User: Which surface of the target does this minibinder cover? The target is the carrier domain of AmbE, the AMB antimetabolite synthetase of Pseudomonas aeruginosa.

Target sequence: APANATEAALLEIWKSVLKRPAIGVSDNFFQVGGDSIRLIQMQVMAREAGLAFTLRDVFNHQSIRELARLLAAPA

Starting binder, 81 residues: PSPQERAYLLAKRLLERLERAYPDDPTVQAQVKFFKKAIKYFERKVELIKQGKMSKRDQRMLLLLIESLIEFVEDKLADAQ

Computed backbone of the complex, before any changes:
Amino acid sequence: APANATEAALLEIWKSVLKRPAIGVSDNFFQVGGDSIRLIQMQVMAREAGLAFTLRDVFNHQSIRELARLLAAPA
Amino acid sequence: PSPQERAYLLAKRLLERLERAYPDDPTVQAQVKFFKKAIKYFERKVELIKQGKMSKRDQRMLLLLIESLIEFVEDKLADAQ
């Protein structure tokens, strides 16, 4: 279950991009069907929701929980 | 060529240069394989790209692809020092 609004927003984006109704916040993006174009789609949708991260950020933080933790970091 | 076509060709050229510059680097080659799938997405839309008729979402996606390729190239150049 998402712990905060950032995780909740990412969760809805992942469900939409991956076309999966059952996504956990600890699931690995690439293990649940993510690929290069799906990742880029996610980046666009996330930026539309005010969440900015790079492709490299996702390679280094491959779950919603990890990525949300990165986005919450002060600097 | 249109600005959209120029952007698409830039992405292809960056990827081709990476592939040729680091043929024995498995990390680079894995990233090249990853980026090739995104290039194929835009390749399927090449007629729209030539006409400058990409959707706004596709335009943003292509720019993000180019940013990612440039960032990866810069990282590899820094590693070479």

Model: It covers a mostly helical face, where the target's hydrophobic Phe30, Ile37, Ile40, Val44, Leu55 and Phe59 lie alongside its polar Ser36 and charged Asp35, Arg47, Glu48 and Arg56. The binder meets them with its second and third helices. Every structure and effect described here is computed rather than measured.

User: I'm considering a variant with glutamine in place of Lys37 and phenylalanine in place of Tyr41. Does it bind better or worse than the start?

Model: Neither; it is predicted to be about the same. On helix 2, Gln37 gives up lysine's salt bridge to the target's Asp35 and only grazes its Ser36. Phe41 rests against the target's Ile37 as tyrosine does, suggesting that the hydroxyl is dispensable. The starting design remains the parent, meaning the best design so far, on which each variant is built.

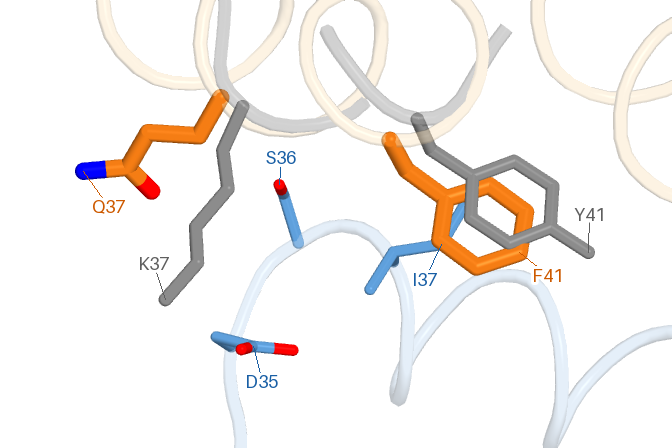
Glutamine in place of Lys37 and phenylalanine in place of Tyr41, with old side chains gray, new ones orange, and the target's Asp35, Ser36 and Ile37 blue. The close-ups each come from a single predicted structure, whose polar contacts are dashed; the discussion ignores those that don't recur across predictions.

User: Explain briefly how tyrosine in place of Leu9 changes binding.

Model: It leaves predicted binding as is. Neither side chain at this helix 1 position keeps contact with the target, and the mutation is dropped.

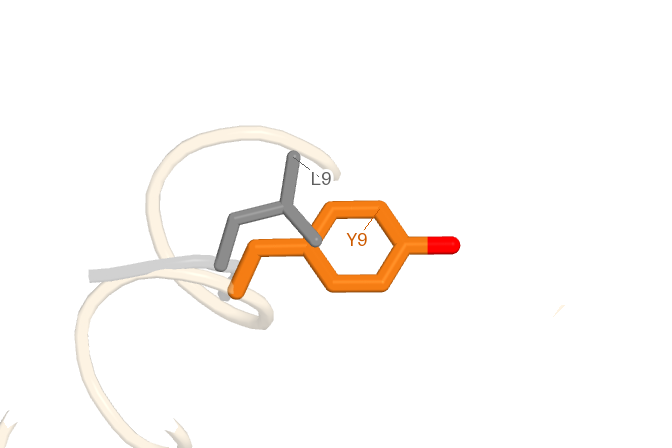
Tyrosine in place of Leu9, with no target residue close enough to draw.

User: In what direction, if any, would threonine in place of Ser68 plus glutamate in place of Asp75 move binding?

Model: In neither; modelled binding stays put, and so does the parent. Both helix 3 mutations are conservative: threonine still lies against the target's Leu55, and the longer glutamate still pairs with its Arg56.

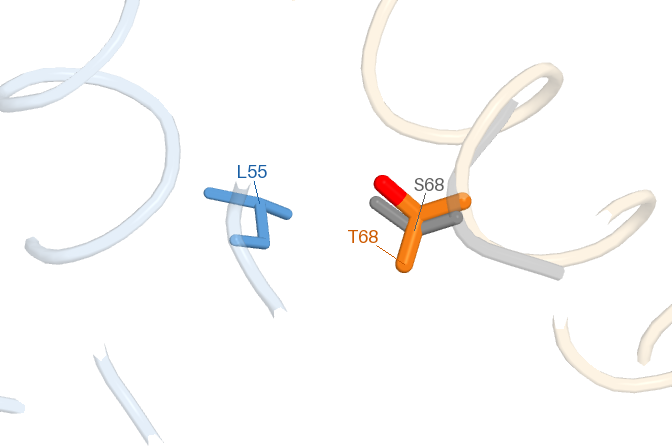
Threonine in place of Ser68, beside the target's Leu55.

User: Is binding enhanced by arginine in place of Lys37?

Model: No, the prediction is essentially unaltered, so lysine stays. Arginine keeps the positive charge but only brushes the target's Asp35 and Ser36. As with glutamine, the salt bridge disappears without apparent cost, so it probably contributes little.

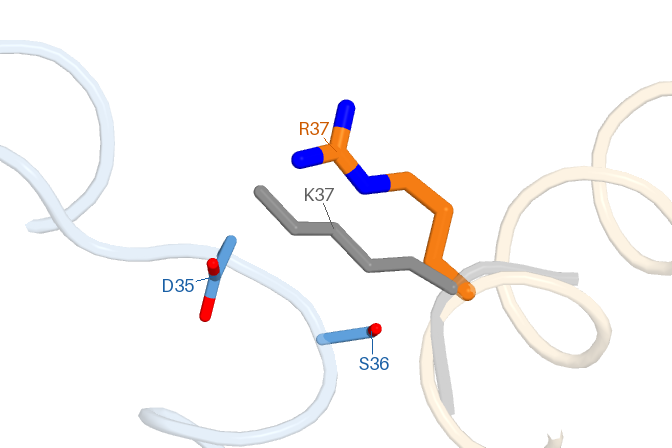
Arginine in place of Lys37, near the target's Asp35 and Ser36.

User: Would methionine in place of Tyr22 bind better or worse than the parent?

Model: About the same, by prediction. Neither residue at this loop position holds a target contact. Elsewhere, the binder's Phe72 gains contact with the target's Leu55, Arg56 and Phe59, while the binder's Arg57 and Met61 let go of the target's Glu48 and Val44, respectively. These changes may offset each other, and the parent is unchanged.

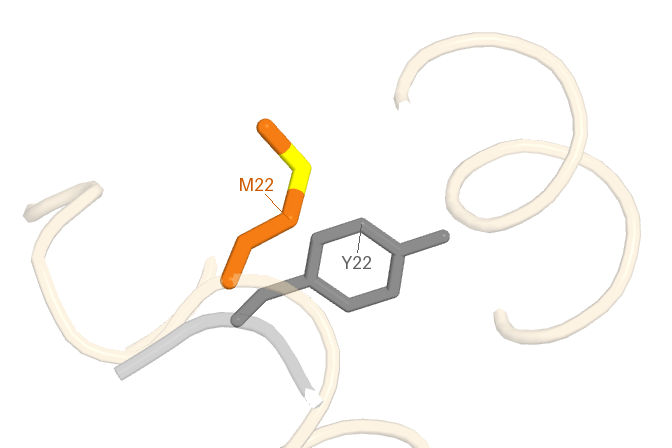
Methionine in place of Tyr22, with no target residue near enough to show.

User: How does valine in place of Ile49 change binding?

Model: It erodes predicted binding and is discarded. This helix 2 position has no lasting target contact either way, though the target's Ile37 exchanges the binder's Met61 for its Phe42. Removing a methyl group might loosen the binder's own packing, but the contacts don't settle the cause.

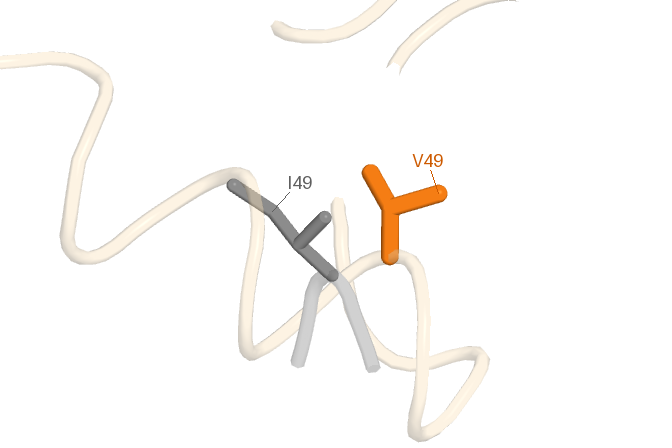
Valine in place of Ile49, with no target residue within drawing range.

User: Which way, if any, does lysine in place of Glu67 move binding?

Model: Neither way; computed binding holds level, and glutamate stays. Reversing this helix 3 charge removes a salt bridge to the target's Arg47 and leaves lysine without a steady partner. That bridge also appears expendable, perhaps because water competes well for charged groups.

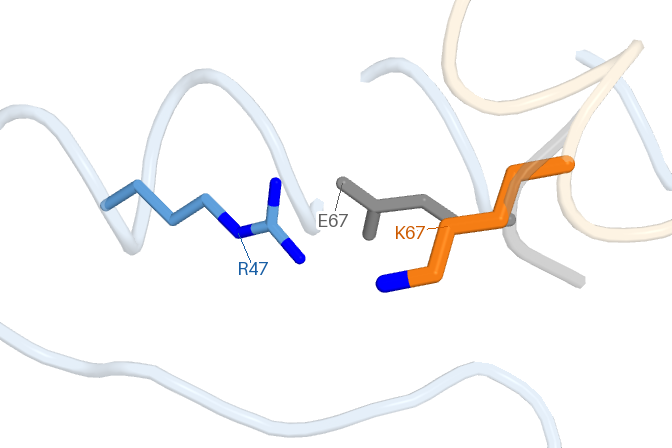
Lysine in place of Glu67, with the target's Arg47.

User: Does histidine in place of Phe34 enhance binding?

Model: Yes, predicted binding is greatly enhanced, and this variant becomes the parent. On helix 2, Phe34 touches the target's Phe30, Asp35, Ser36, Leu55 and Phe59. The smaller, more polar histidine keeps the first three, along with the backbone hydrogen bond to Ser36.

The binder also shifts on the target. Its Phe35 now settles against the target's Leu39, Ile40 and Phe59, its Met61 leaves the target's Ile37 and Ile40, and its Arg57 loses the bridge to the target's Glu48. The gain may come from this new seating, with Phe35 on a hydrophobic patch, more than from histidine's own contacts.

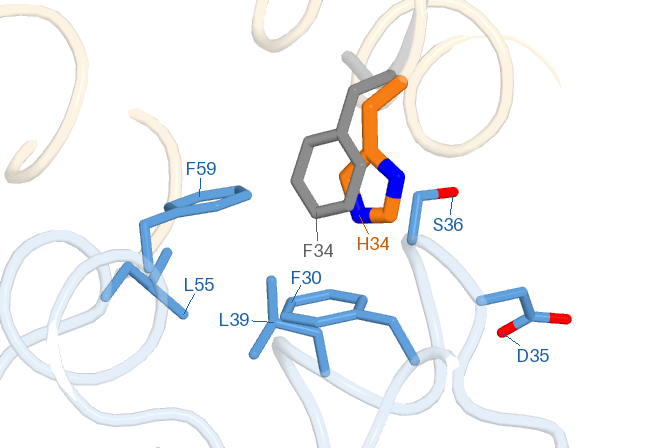
Histidine in place of Phe34, among the target's Phe30, Asp35, Ser36, Leu39, Leu55 and Phe59.

User: I'm deciding whether to order serine in place of Ala38 with glutamate in place of Leu64. Is that better or worse than the parent?

Model: Far worse; expected binding drops steeply, and neither mutation is kept. On helix 2, Ala38 makes a backbone hydrogen bond to the target's Ser36. Serine bonds to that residue and to the backbone of the target's Ile37, but the binder's His34 loses its packing against the target's Asp35 and Ser36.

On helix 3, Glu64 still touches the target's Val44, but brings a negative charge to that hydrophobic spot, close to the target's Glu48. Either repulsion or the disturbance around His34 could be responsible.

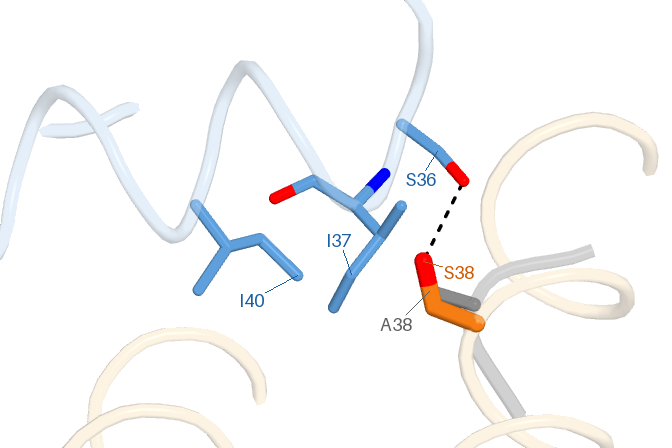
Serine in place of Ala38, beside the target's Ser36, Ile37 and Ile40.

User: What do methionine in place of Tyr22 and arginine in place of Glu74 do together?

Model: They boost predicted binding, and both join His34 in the new parent. Neither the loop position nor position 74 on helix 3 has a steady target contact before or after, so the contacts don't explain the gain. Met22 alone is neutral in the starting design, but that is a different background, so Arg74 cannot take sole credit.

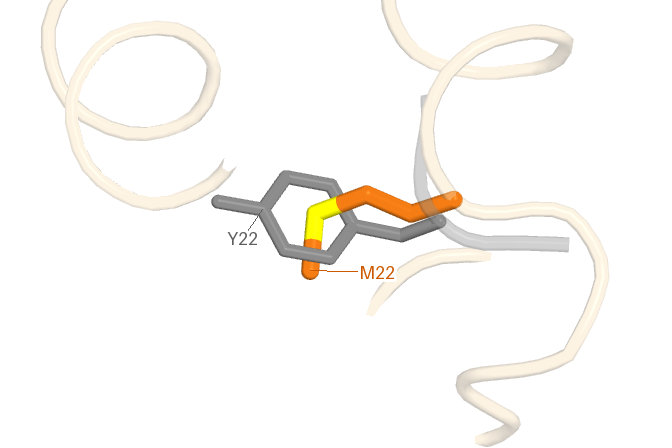
Methionine in place of Tyr22, too far from the target for any of its residues to appear.

User: In what direction, if any, does leucine in place of Phe35 take binding?

Model: Sharply downward in the prediction, so phenylalanine stays. Its ring on helix 2 spans the target's Leu39, Ile40 and Phe59, whereas leucine scarcely reaches Ile40. The binder's neighbouring His34 also loses its packing against the target's Phe30, Asp35 and Ser36. Hydrophobicity alone seems insufficient here without the ring's breadth and reach.

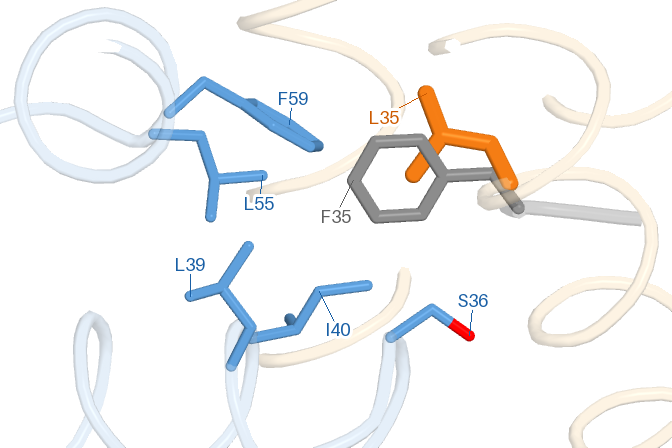
Leucine in place of Phe35, with the target's Ser36, Leu39, Ile40, Leu55 and Phe59.

User: Is binding enhanced by alanine in place of Leu65 plus tyrosine in place of Leu69?

Model: No, modelled binding is greatly diminished, and the parent stands. On its helix 3, Leu65 nestles against the target's Ile40, Gln41 and Val44, while Leu69 skims the target's Ile40 and Leu55. The variant cannot be placed reliably on the target, so its contacts are unknown. Alanine may leave a gap, or tyrosine may crowd the interface.

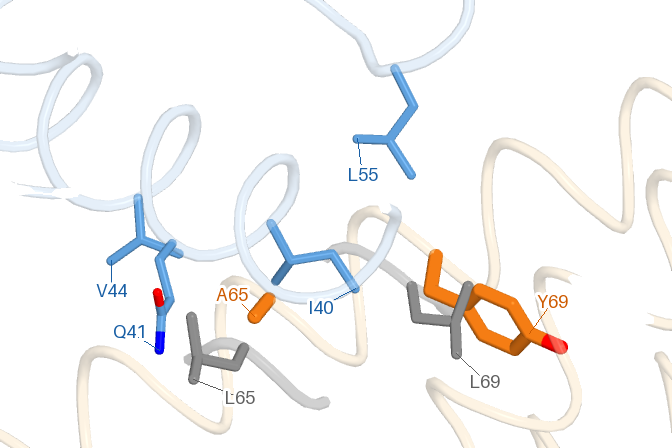
Alanine in place of Leu65 and tyrosine in place of Leu69, with the target's Ile40, Gln41, Val44 and Leu55.

User: Does a variant with leucine in place of Tyr41 and valine in place of Leu64 bind better or worse?

Model: Much worse, according to the prediction, so it is set aside. In the parent, Tyr41 on helix 2 covers the target's Ile37, and Leu64 on helix 3 meets the target's Val44. The smaller replacements may fall short of these partners, but no trustworthy arrangement of the complex emerges, and neither mutation can be blamed individually.

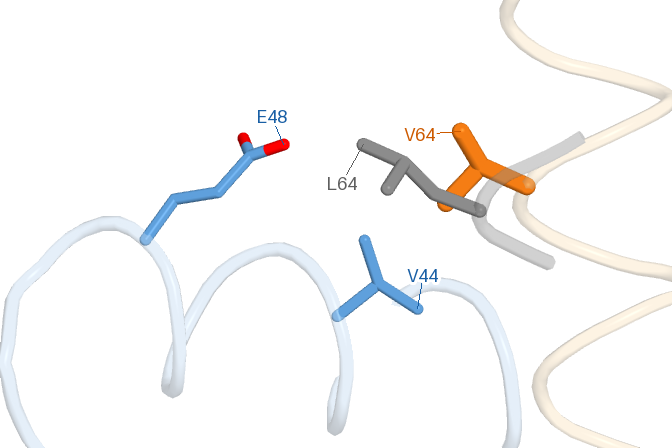
Valine in place of Leu64, near the target's Val44 and Glu48.

User: Explain how phenylalanine in place of His34 changes binding.

Model: It raises predicted binding, and this variant becomes the parent. Phenylalanine keeps histidine's contacts with the target's Phe30, Asp35 and Ser36, including the backbone hydrogen bond, and adds the target's Leu39 and Phe59. The binder's Ala38 and Phe42 lose contact with the target's Ile37.

This undoes an earlier favorable mutation, so the preference at position 34 depends on context. With Met22 and Arg74 present, the binder plausibly holds its shifted seating without histidine, letting the more hydrophobic ring add packing.

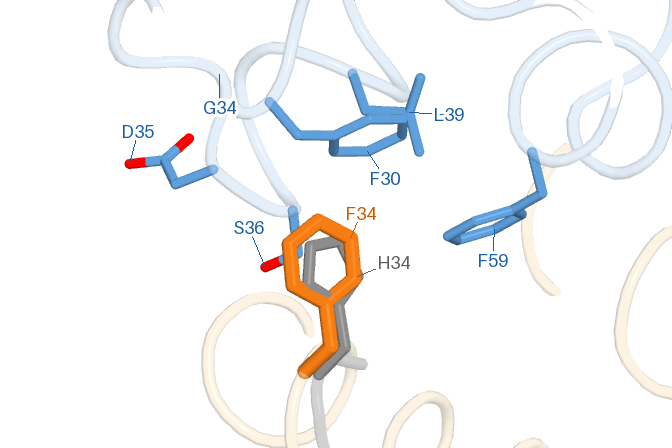
Phenylalanine in place of His34, among the target's Phe30, Gly34, Asp35, Ser36, Leu39 and Phe59.

User: Which design comes out best overall?

Model: This last parent does: PSPQERAYLLAKRLLERLERAMPDDPTVQAQVKFFKKAIKYFERKVELIKQGKMSKRDQRMLLLLIESLIEFVRDKLADAQ

It differs from the start only by methionine in place of Tyr22 and arginine in place of Glu74. Neither steadily touches the target, yet predicted binding is far better, and the interface is modelled with confidence.

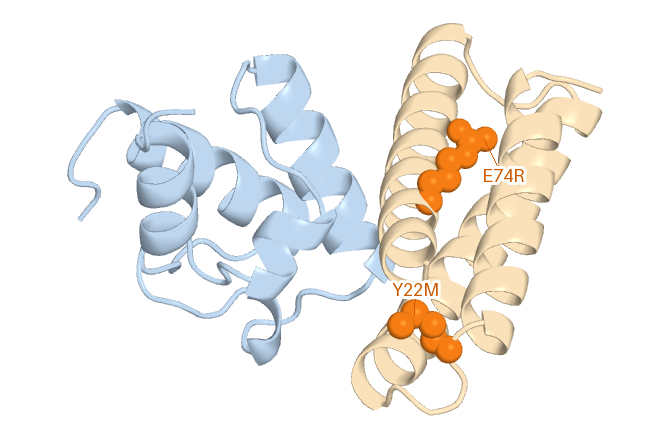
The whole final complex, with the target pale blue, the binder pale orange, and the binder's Met22 and Arg74 as orange spheres.

User: What does this target want from a binder?

Model: The predictions favor aromatic rings on binder helix 2: Phe34 by the target's Phe30 and Ser36, Phe35 across its Leu39, Ile40 and Phe59, and probably a ring at binder position 41 over its Ile37. Histidine can also serve at 34, depending on the background.

On helix 3, they favor leucines at 64 and 65 around the target's Val44, though that evidence comes from paired mutations. In the final model, the binder's Phe72 also covers the target's Leu55 and Phe59, and its Glu71, Asp75 and Asp79 pair with target arginines. The starting salt bridges from binder positions 37 and 67 appear optional.

Away from the interface, the predictions favor keeping the binder's Ile49 and having Met22 with Arg74. They argue against leucine at 35, and against combinations that shrink the hydrophobic side chains at 41, 64 or 65 or put an acid beside the target's Glu48.